The target was a bacteriophage CI repressor N-terminal domain-containing protein from Streptomycetaceae, possibly a single domain of it. The site lay where a loop met neighbouring helices, and the binder was a helical miniprotein of 64 residues.

Target sequence: MNEPTNQPDPEATWVRRGDVLHWYRQYGPWTVTAESPVHAPFDGPSVLHIQLGISGTDPDERVTQLVDEATETDGIPASLLRQIPLAEMKGQARAALAQQEDRMFNQPYPVPKRCLSELDYVLLVAELARMRATGTTAPQGELASHLGIGKATMSERVKRATELGLWDGRQLTEQARTVLNQWHNEERGN

Starting binder: MTIQEIVDRMRNTPLTSEQLDRLLDQLAFLAQFEGLAKDPEVMALMDEAQRLADEAEAAEEAAQ

This is the structural model for those sequences.
Amino acid sequence: MNEPTNQPDPEATWVRRGDVLHWYRQYGPWTVTAESPVHAPFDGPSVLHIQLGISGTDPDERVTQLVDEATETDGIPASLLRQIPLAEMKGQARAALAQQEDRMFNQPYPVPKRCLSELDYVLLVAELARMRATGTTAPQGELASHLGIGKATMSERVKRATELGLWDGRQLTEQARTVLNQWHNEERGN
Amino acid sequence: MTIQEIVDRMRNTPLTSEQLDRLLDQLAFLAQFEGLAKDPEVMALMDEAQRLADEAEAAEEAAQ
């Protein structure tokens, strides 16, 4: 008894949350997570965390099952440590970061005609950033024409996005990136 | 303008669809800026404001 018989996702990927990249994989009753700072001068994880439980939820009835499974191995089994792919993790955090940046600019965002929510403003400024990154010379005017709204209305919405803390005049703020990353995960699944 | 002043104008003044859209934009911004986007009373006002703007747009298209 020592090897998990399955993995929750054999292609577990790094996910950015703020300035930290997070890696996750479930090994039977053990949740294994790793962390790598976005701006680290090294390629591997700086934190490895092994915990009894299922990430995200831990109802009382499942706690008993998890304890029973851990009791069979008398705690964290040595074989688990050999299965964690530390060598493969090197460089993967950097590659995941680059892939995440790629997905921000690879498809047009579905900008709504009206900005009625925080997400609507985030989609607006994300599309402006994408258009600029892909070489559009007049992104506000072009987007306004596409949406069928006036240039003054577009300019005012960009100003309002700035006042909401979503835009700094040139790029998305961290608040806006957090909202946008969540939207990507829920709507595009990439 | 305040949220109430905007809603009062949308309710009581004959406005074009374009004018209602501008007021709706302003109402939505103020609701979020003031942290009232989830307030049930403000949510109901937003629903009414959207309905007024949509009805004006539909009426203008039917008249063309």
């Amino acid at each position: 008894m020592n090897e998990p018989t399955n993995q929750p996702d054999p292609e577990a990927t790094w996910v950015r949350r703020g300035d930290v990249l997070h890696w996750y994989r479930q090994y039977g009753p053990w949740t294994v997570t790793a962390e790598s700072p976005v701006h680290a001068p090294f390629d591997g994880p700086s934190v490895l965390h092994i915990q009894l439980g299922i990430s995200g939820t831990d109802p009382d009835e499942r706690v008993t099952q998890l304890v029973d499974e851990a009791t069979e191995t008398d705690g964290i089994p040595a074989s688990l440590l050999r299965q964690i792919p530390l060598a493969e993790m090197k460089g993967q955090a950097r590659a995941a970061l680059a892939q995440q940046e790629d997905r921000m600019f690879n498809q047009p965002y579905p900008v709504p005609k009206r900005c009625l929510s925080e997400l609507d403003y985030v989609l607006l400024v994300a599309e402006l950033a994408r258009m600029r990154a892909t070489g559009t010379t007049a992104p506000q005017g072009e987007l306004a024409s596409h949406l069928g709204i006036g240039k003054a209305t577009m300019s005012e919405r960009v100003k309002r996005a700035t006042e909401l803390g979503l835009w700094d005049g040139r790029q998305l703020t961290e608040q806006a990136r957090t909202v946008l990353n969540q939207w990507h995960n829920e709507e595009r699944g990439n | 303008m305040t949220i109430q002043e905007i809603v009062d104008r949308m309710r009581n003044t004959p406005l074009t669809s374009e004018q209602l859209d501008r007021l709706l934009d302003q109402l939505a911004f103020l609701a979020q800026f003031e942290g009232l986007a989830k307030d049930p009373e403000v949510m109901a006002l937003m629903d009414e404001a959207q309905r007024l703007a949509d009805e004006a747009e539909a009426a203008e298209e039917a008249a063309q």

On the target, the site took in the loop from Lys113 to Ser117 and the helical residues Glu118, Tyr121, Arg157, Arg160, Glu163 and Leu164. All structures and binding changes described here were computed, with nothing measured in the lab.

The starting binder, which served as the first working design, could not be placed on the target with confidence. The first mutant, L24W/F29W/Q50Y, put large aromatics at Leu24 and Phe29 in the binder's second helix and Gln50 in its third, none of which had a known partner. The predicted verdict was reduced binding. The mutant had no reliable pose either, so contacts could not explain the drop, and the swaps were dropped.

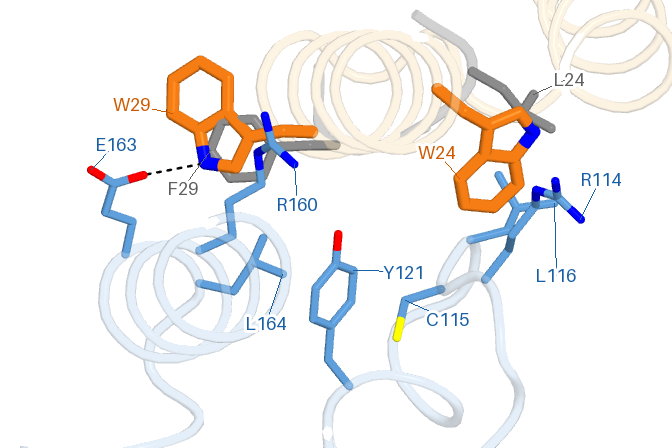
F29W and L24W near target residues including Arg114, Leu116, Tyr121 and Leu164, with old side chains in gray, new ones in orange and the target's residues in blue. Throughout, dashed lines are the polar contacts of just the one model drawn; a bond that most other predictions lack is treated as absent in the text.

F29Y added a hydroxyl to the binder's Phe29, which still had no assignable contacts. This mutant was predicted to be a looser binder than the working design. Its placement stayed uncertain, leaving no structural reason for the loss.

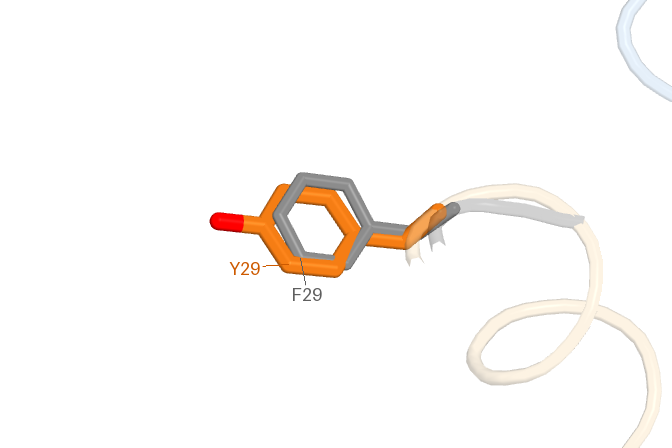
F29Y, with the old binder laid onto the new pose and no target residue close enough to be drawn.

L24Y/Q26Y/E57V replaced the binder's Leu24 and Gln26 with tyrosines and its Glu57, in the third helix, with valine, again without established contacts to go on. The combination impaired predicted binding. No dependable interface emerged to explain why, and the starting sequence remained the working design.

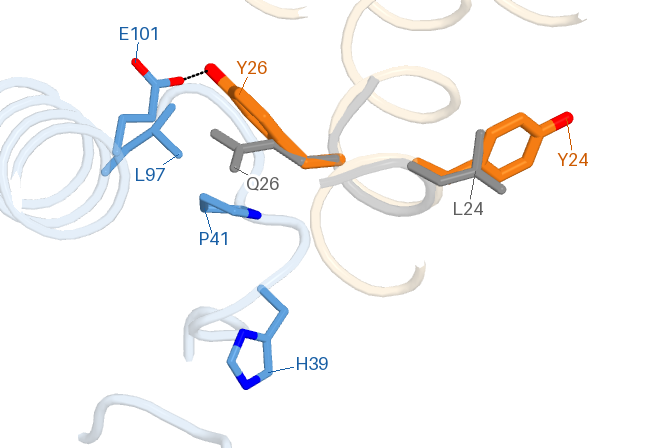
Q26Y and L24Y, with the old binder laid onto the new pose, near target residues His39, Pro41, Leu97 and Glu101.

R22A/Q26E/Q32M changed Arg22, Gln26 and Gln32, all in the binder's second helix and all without known partners. Against the working design, this mutant was predicted to bind far more tightly, and it took over that role. It had a credible pose, with Met32 nestled against the target's Ser117, Tyr121 and Leu164. Glu26 only grazed the target's Arg160, and Ala22 made no consistent contact. A nonpolar side chain at 32 plausibly suited the tyrosine and leucine, while removing a positive charge and adding a negative one may have suited the arginine-rich site. No swap was tested alone on the starting sequence, so the credit could not be divided.

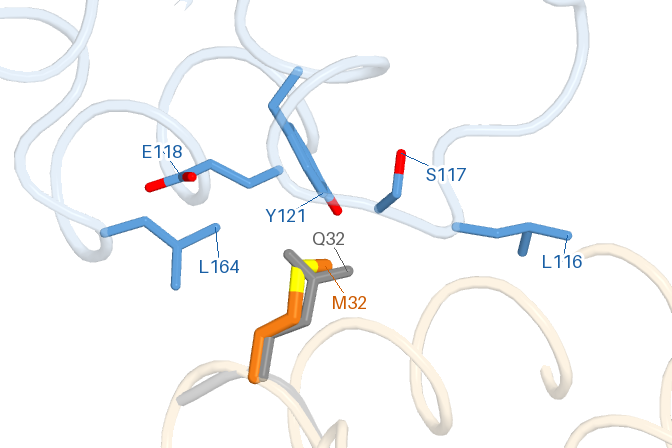
Q32M among target residues Leu116, Ser117, Glu118, Tyr121 and Leu164.

E26P put proline in place of the binder's Glu26, which had just brushed the target's Arg160. Predicted affinity went down sharply, and the pose became unreliable. So faint a contact was unlikely to be worth that much. More probably proline, which lacks the backbone NH needed for helical hydrogen bonding, distorted the helix facing the target.

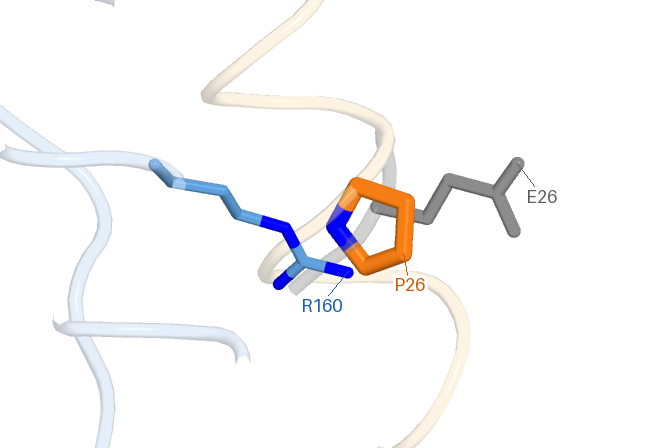
E26P beside the target's Arg160.

D25E/E26L/M32R altered the binder's Asp25, which formed a salt bridge with the target's Arg157, along with Glu26 near Arg160 and Met32 against Ser117, Tyr121 and Leu164. The computed verdict was greatly reduced binding. The mutant could no longer be placed with confidence. Arginine at 32 was a reasonable suspect, since it brought a charge to a largely nonpolar patch on an already positive surface, but this mutant alone could not separate the swaps.

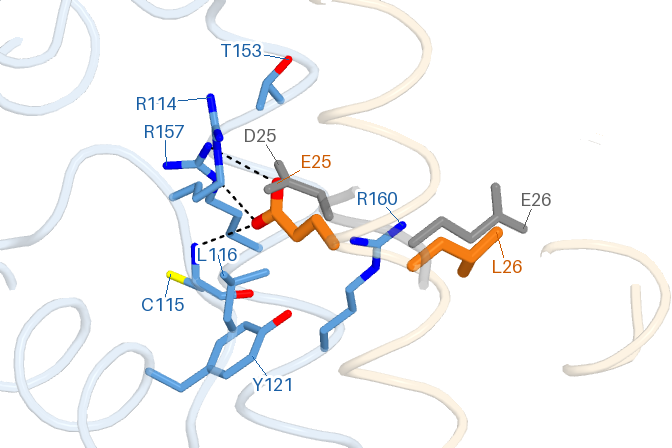
D25E and E26L near target residues including Cys115, Arg157 and Arg160.

In A28L/F29P/F33N, the binder's Ala28 had rested on the target's Leu116, Phe29 had lain against Arg160, Glu163 and Leu164, and Phe33 had skimmed Glu163 and Leu164. The mutant came out as a much looser binder in the prediction, with no trustworthy pose. Each swap offered a possible cause: leucine could have crowded Leu116, proline removed a ring and threatened the helix, and asparagine made the face more polar.

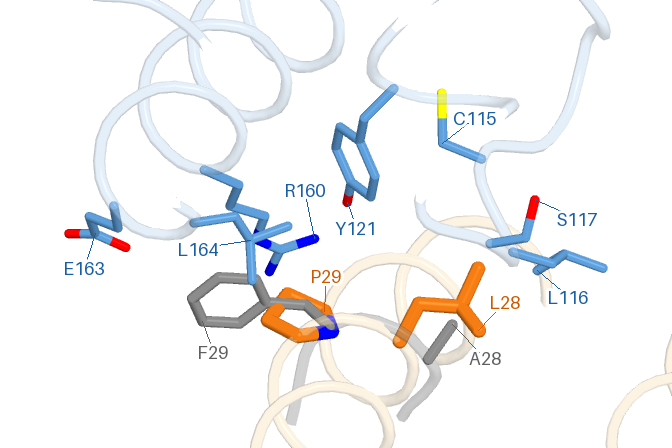
F29P and A28L, with the mutant laid onto the earlier design's pose, near target residues including Leu116, Arg160, Glu163 and Leu164.

D21S/Q50D/E57S concerned the binder residues around the target's Arg114. Asp21 formed a salt bridge with it, Glu57 lay at the edge of contact, and Gln50 lightly touched both it and Leu116. Together the swaps severely impaired predicted binding, and the defined pose disappeared. Losing the carboxylates at 21 and 57 may have left Arg114 poorly matched, with the new aspartate at 50 unable to compensate.

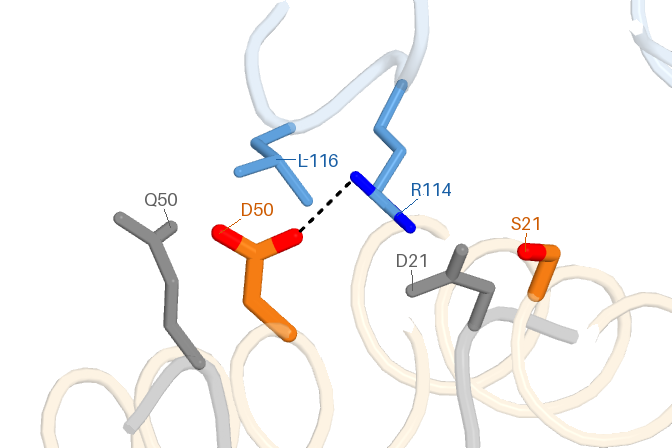
Q50D and D21S beside target residues Arg114 and Leu116.

D21N changed only the binder's Asp21, the salt-bridge partner of the target's Arg114, to its neutral amide. Compared with the working design, this mutant was expected to bind more weakly. Asn21 still hydrogen-bonded to Arg114 and lay against it, but the ionic pairing was gone. Because the two side chains are nearly the same shape, the result suggested that the charge itself mattered.

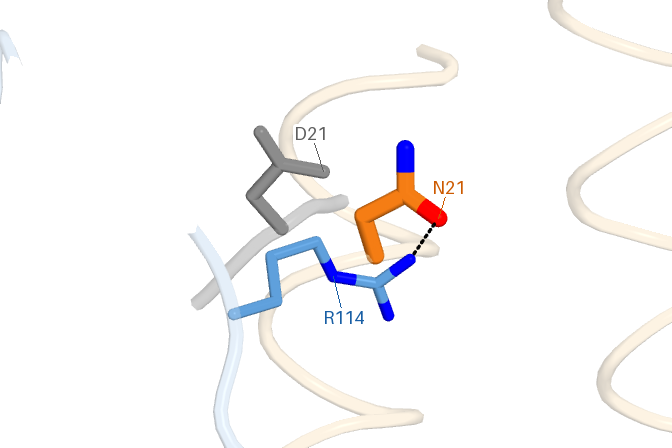
D21N beside the target's Arg114.

E26L/A28V/E57A replaced the binder's Glu26 and Glu57, in marginal contact with the target's Arg160 and Arg114 respectively, and Ala28, which sat on Leu116. Predicted affinity fell, although the pose survived. Leu26 still grazed Arg160 and Val28 still met Leu116, while Ala57 had no lasting contact. The cost could have come from the lost negative charges or from valine, which is bulkier than alanine and less comfortable in a helix.

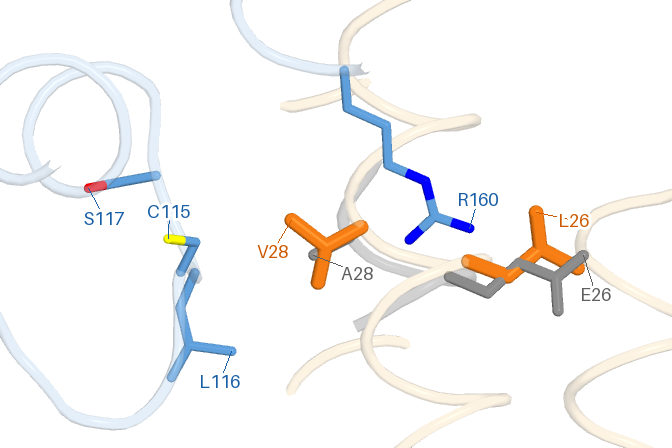
A28V and E26L near target residues Cys115, Leu116, Ser117 and Arg160.

M32F exchanged the binder's Met32, lodged against the target's Ser117, Tyr121 and Leu164, for an aromatic ring. The modelled verdict was a large loss of binding, and no reliable pose remained. Hydrophobicity alone was apparently not enough here, and the broad, rigid ring probably did not fit the space methionine had occupied.

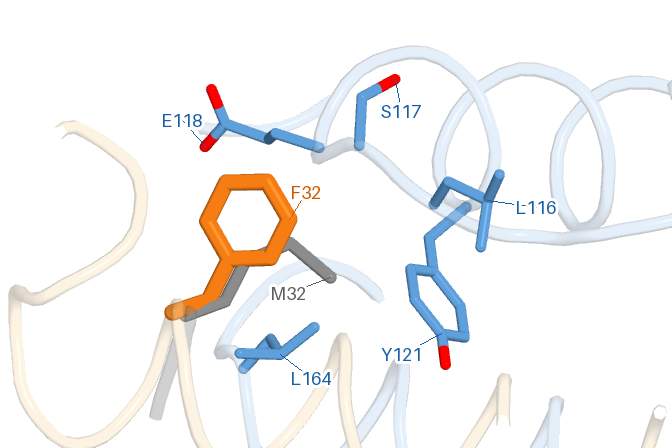
M32F among target residues Leu116, Ser117, Glu118, Tyr121 and Leu164.

D25E, this time alone, lengthened the binder's Asp25, the partner of the target's Arg157, by one methylene. The mutant was predicted to be a far tighter binder and became the working design. Glu25 kept the salt bridge and also reached the target's Cys115, lying against it and hydrogen-bonding to its backbone. Nearby, the binder's Asp21 gained packing against Arg114 while Leu24 lost it. The extra reach probably let the acid engage the target's helix and loop together.

This also suggested that the earlier loss with D25E/E26L/M32R came from the other swaps. Since Leu26 had kept a pose in another mutant, Arg32 was the likelier cause.

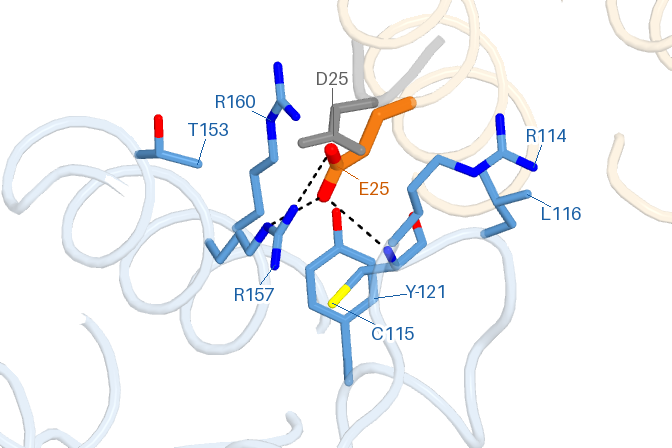
D25E near target residues including Arg114, Cys115 and Arg157.

M32I put a shorter, branched side chain in place of the binder's Met32, which by then touched the target's Ser117, Glu118, Tyr121 and Leu164. The swap improved predicted binding and was carried forward. Ile32 touched the same residues, so the contacts alone did not explain the gain, though a compact, less flexible side chain may have fitted more neatly. Elsewhere in the binder, Leu24 regained its packing on Arg114 as Asp21 lost its own, Phe33 drew away from Glu163, and Glu25 gave up its hydrogen bond to Cys115. That bond was evidently not essential to a favorable prediction.

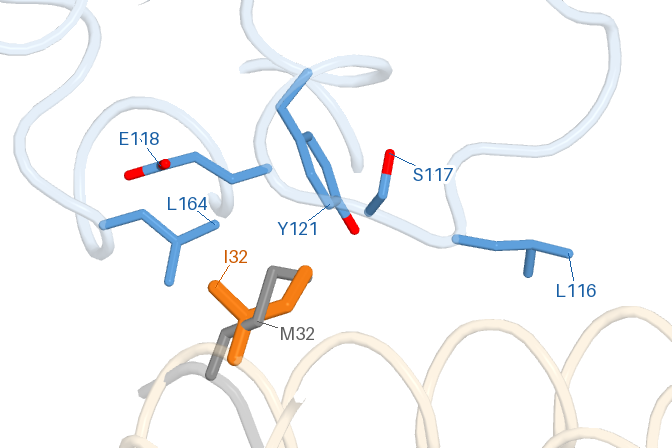
M32I among target residues Leu116, Ser117, Glu118, Tyr121 and Leu164.

E25W/A28I/Q50D changed the binder's Glu25, paired with the target's Arg157, Ala28, seated on Leu116, and Gln50, at the fringe of Arg114 and Leu116. Relative to the working design, the mutant was predicted to bind far more weakly. Its pose was uncertain, and the swaps were not kept. Tryptophan could not preserve the salt bridge and isoleucine may have been too large at 28, but neither could be singled out, nor could Asp50 be cleared.

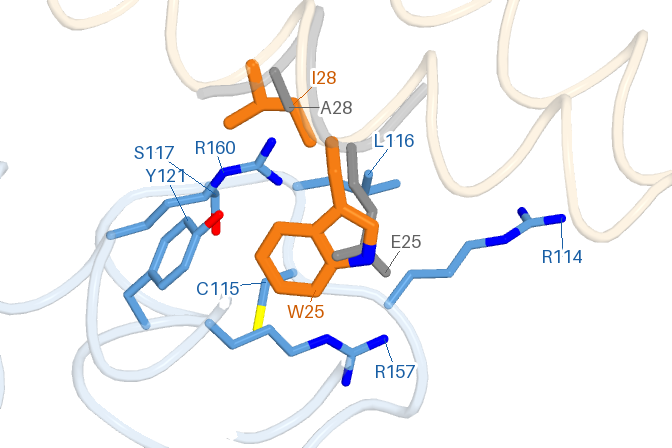
E25W and A28I, with the mutant laid onto the earlier design's pose, near target residues including Cys115, Leu116 and Arg157.

E26K reversed the charge of the binder's Glu26, which only skirted the target's Arg160. Predicted affinity stayed about the same, and the working design kept Glu26. Lys26 made equally faint contact with Arg160, suggesting that charge mattered little at this peripheral position and supporting a backbone explanation for the proline result.

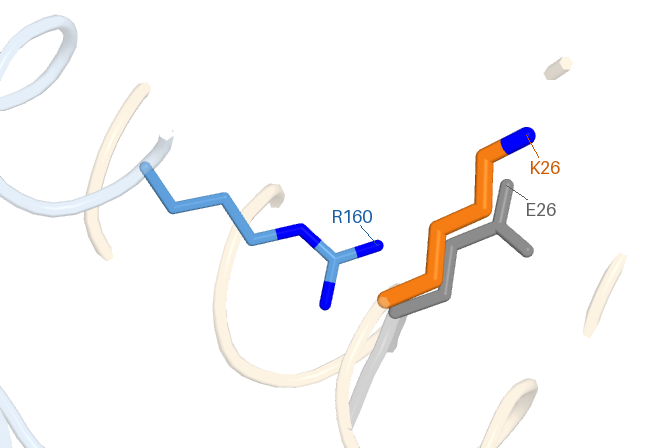
E26K beside the target's Arg160.

The best design overall was the one reached with M32I, carrying R22A/D25E/Q26E/Q32I relative to the start. It had a confidently modelled interface and far better predicted binding than the starting binder.

Final binder: MTIQEIVDRMRNTPLTSEQLDALLEELAFLAIFEGLAKDPEVMALMDEAQRLADEAEAAEEAAQ

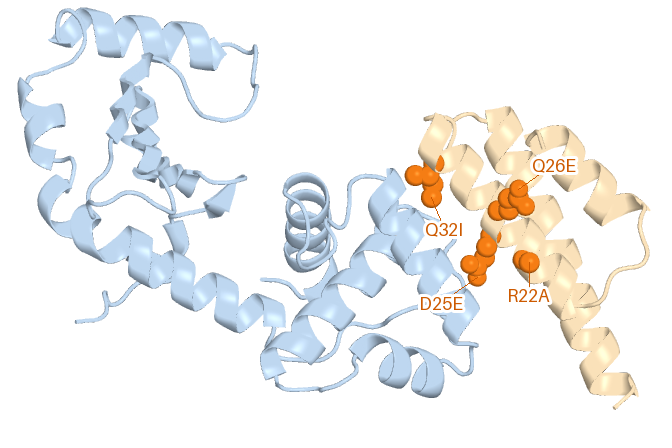
The whole final complex, with the target in pale blue, the binder in pale orange and the side chains that differ from the start as orange spheres.

Overall, the predictions favored an unbroken second helix presenting acids to the target's arginines and well-fitted nonpolar side chains to the surface beside them. The target's Arg114 was better served by aspartate than asparagine at binder position 21, and in the final model it also formed salt bridges with the third helix's Asp54 and Glu57. For the target's Arg157, glutamate at 25 was strongly preferred to aspartate.

At binder position 32, facing the target's Ser117, Glu118, Tyr121 and Leu164, the predictions favored a medium-sized aliphatic residue, isoleucine over methionine. The binder's Leu24 and Ala28 covered Leu116, Phe29 lay across Arg160, Glu163 and Leu164, and Phe33 added to the packing on Leu164. Position 26 accepted either charge.

The predictions argued against proline within this helix, phenylalanine and probably arginine at 32, and removing the acid at 21. Every mutant that enlarged Ala28 or removed the acid at 25 or 57 also fared worse, but each carried other swaps, so those cautions were less certain.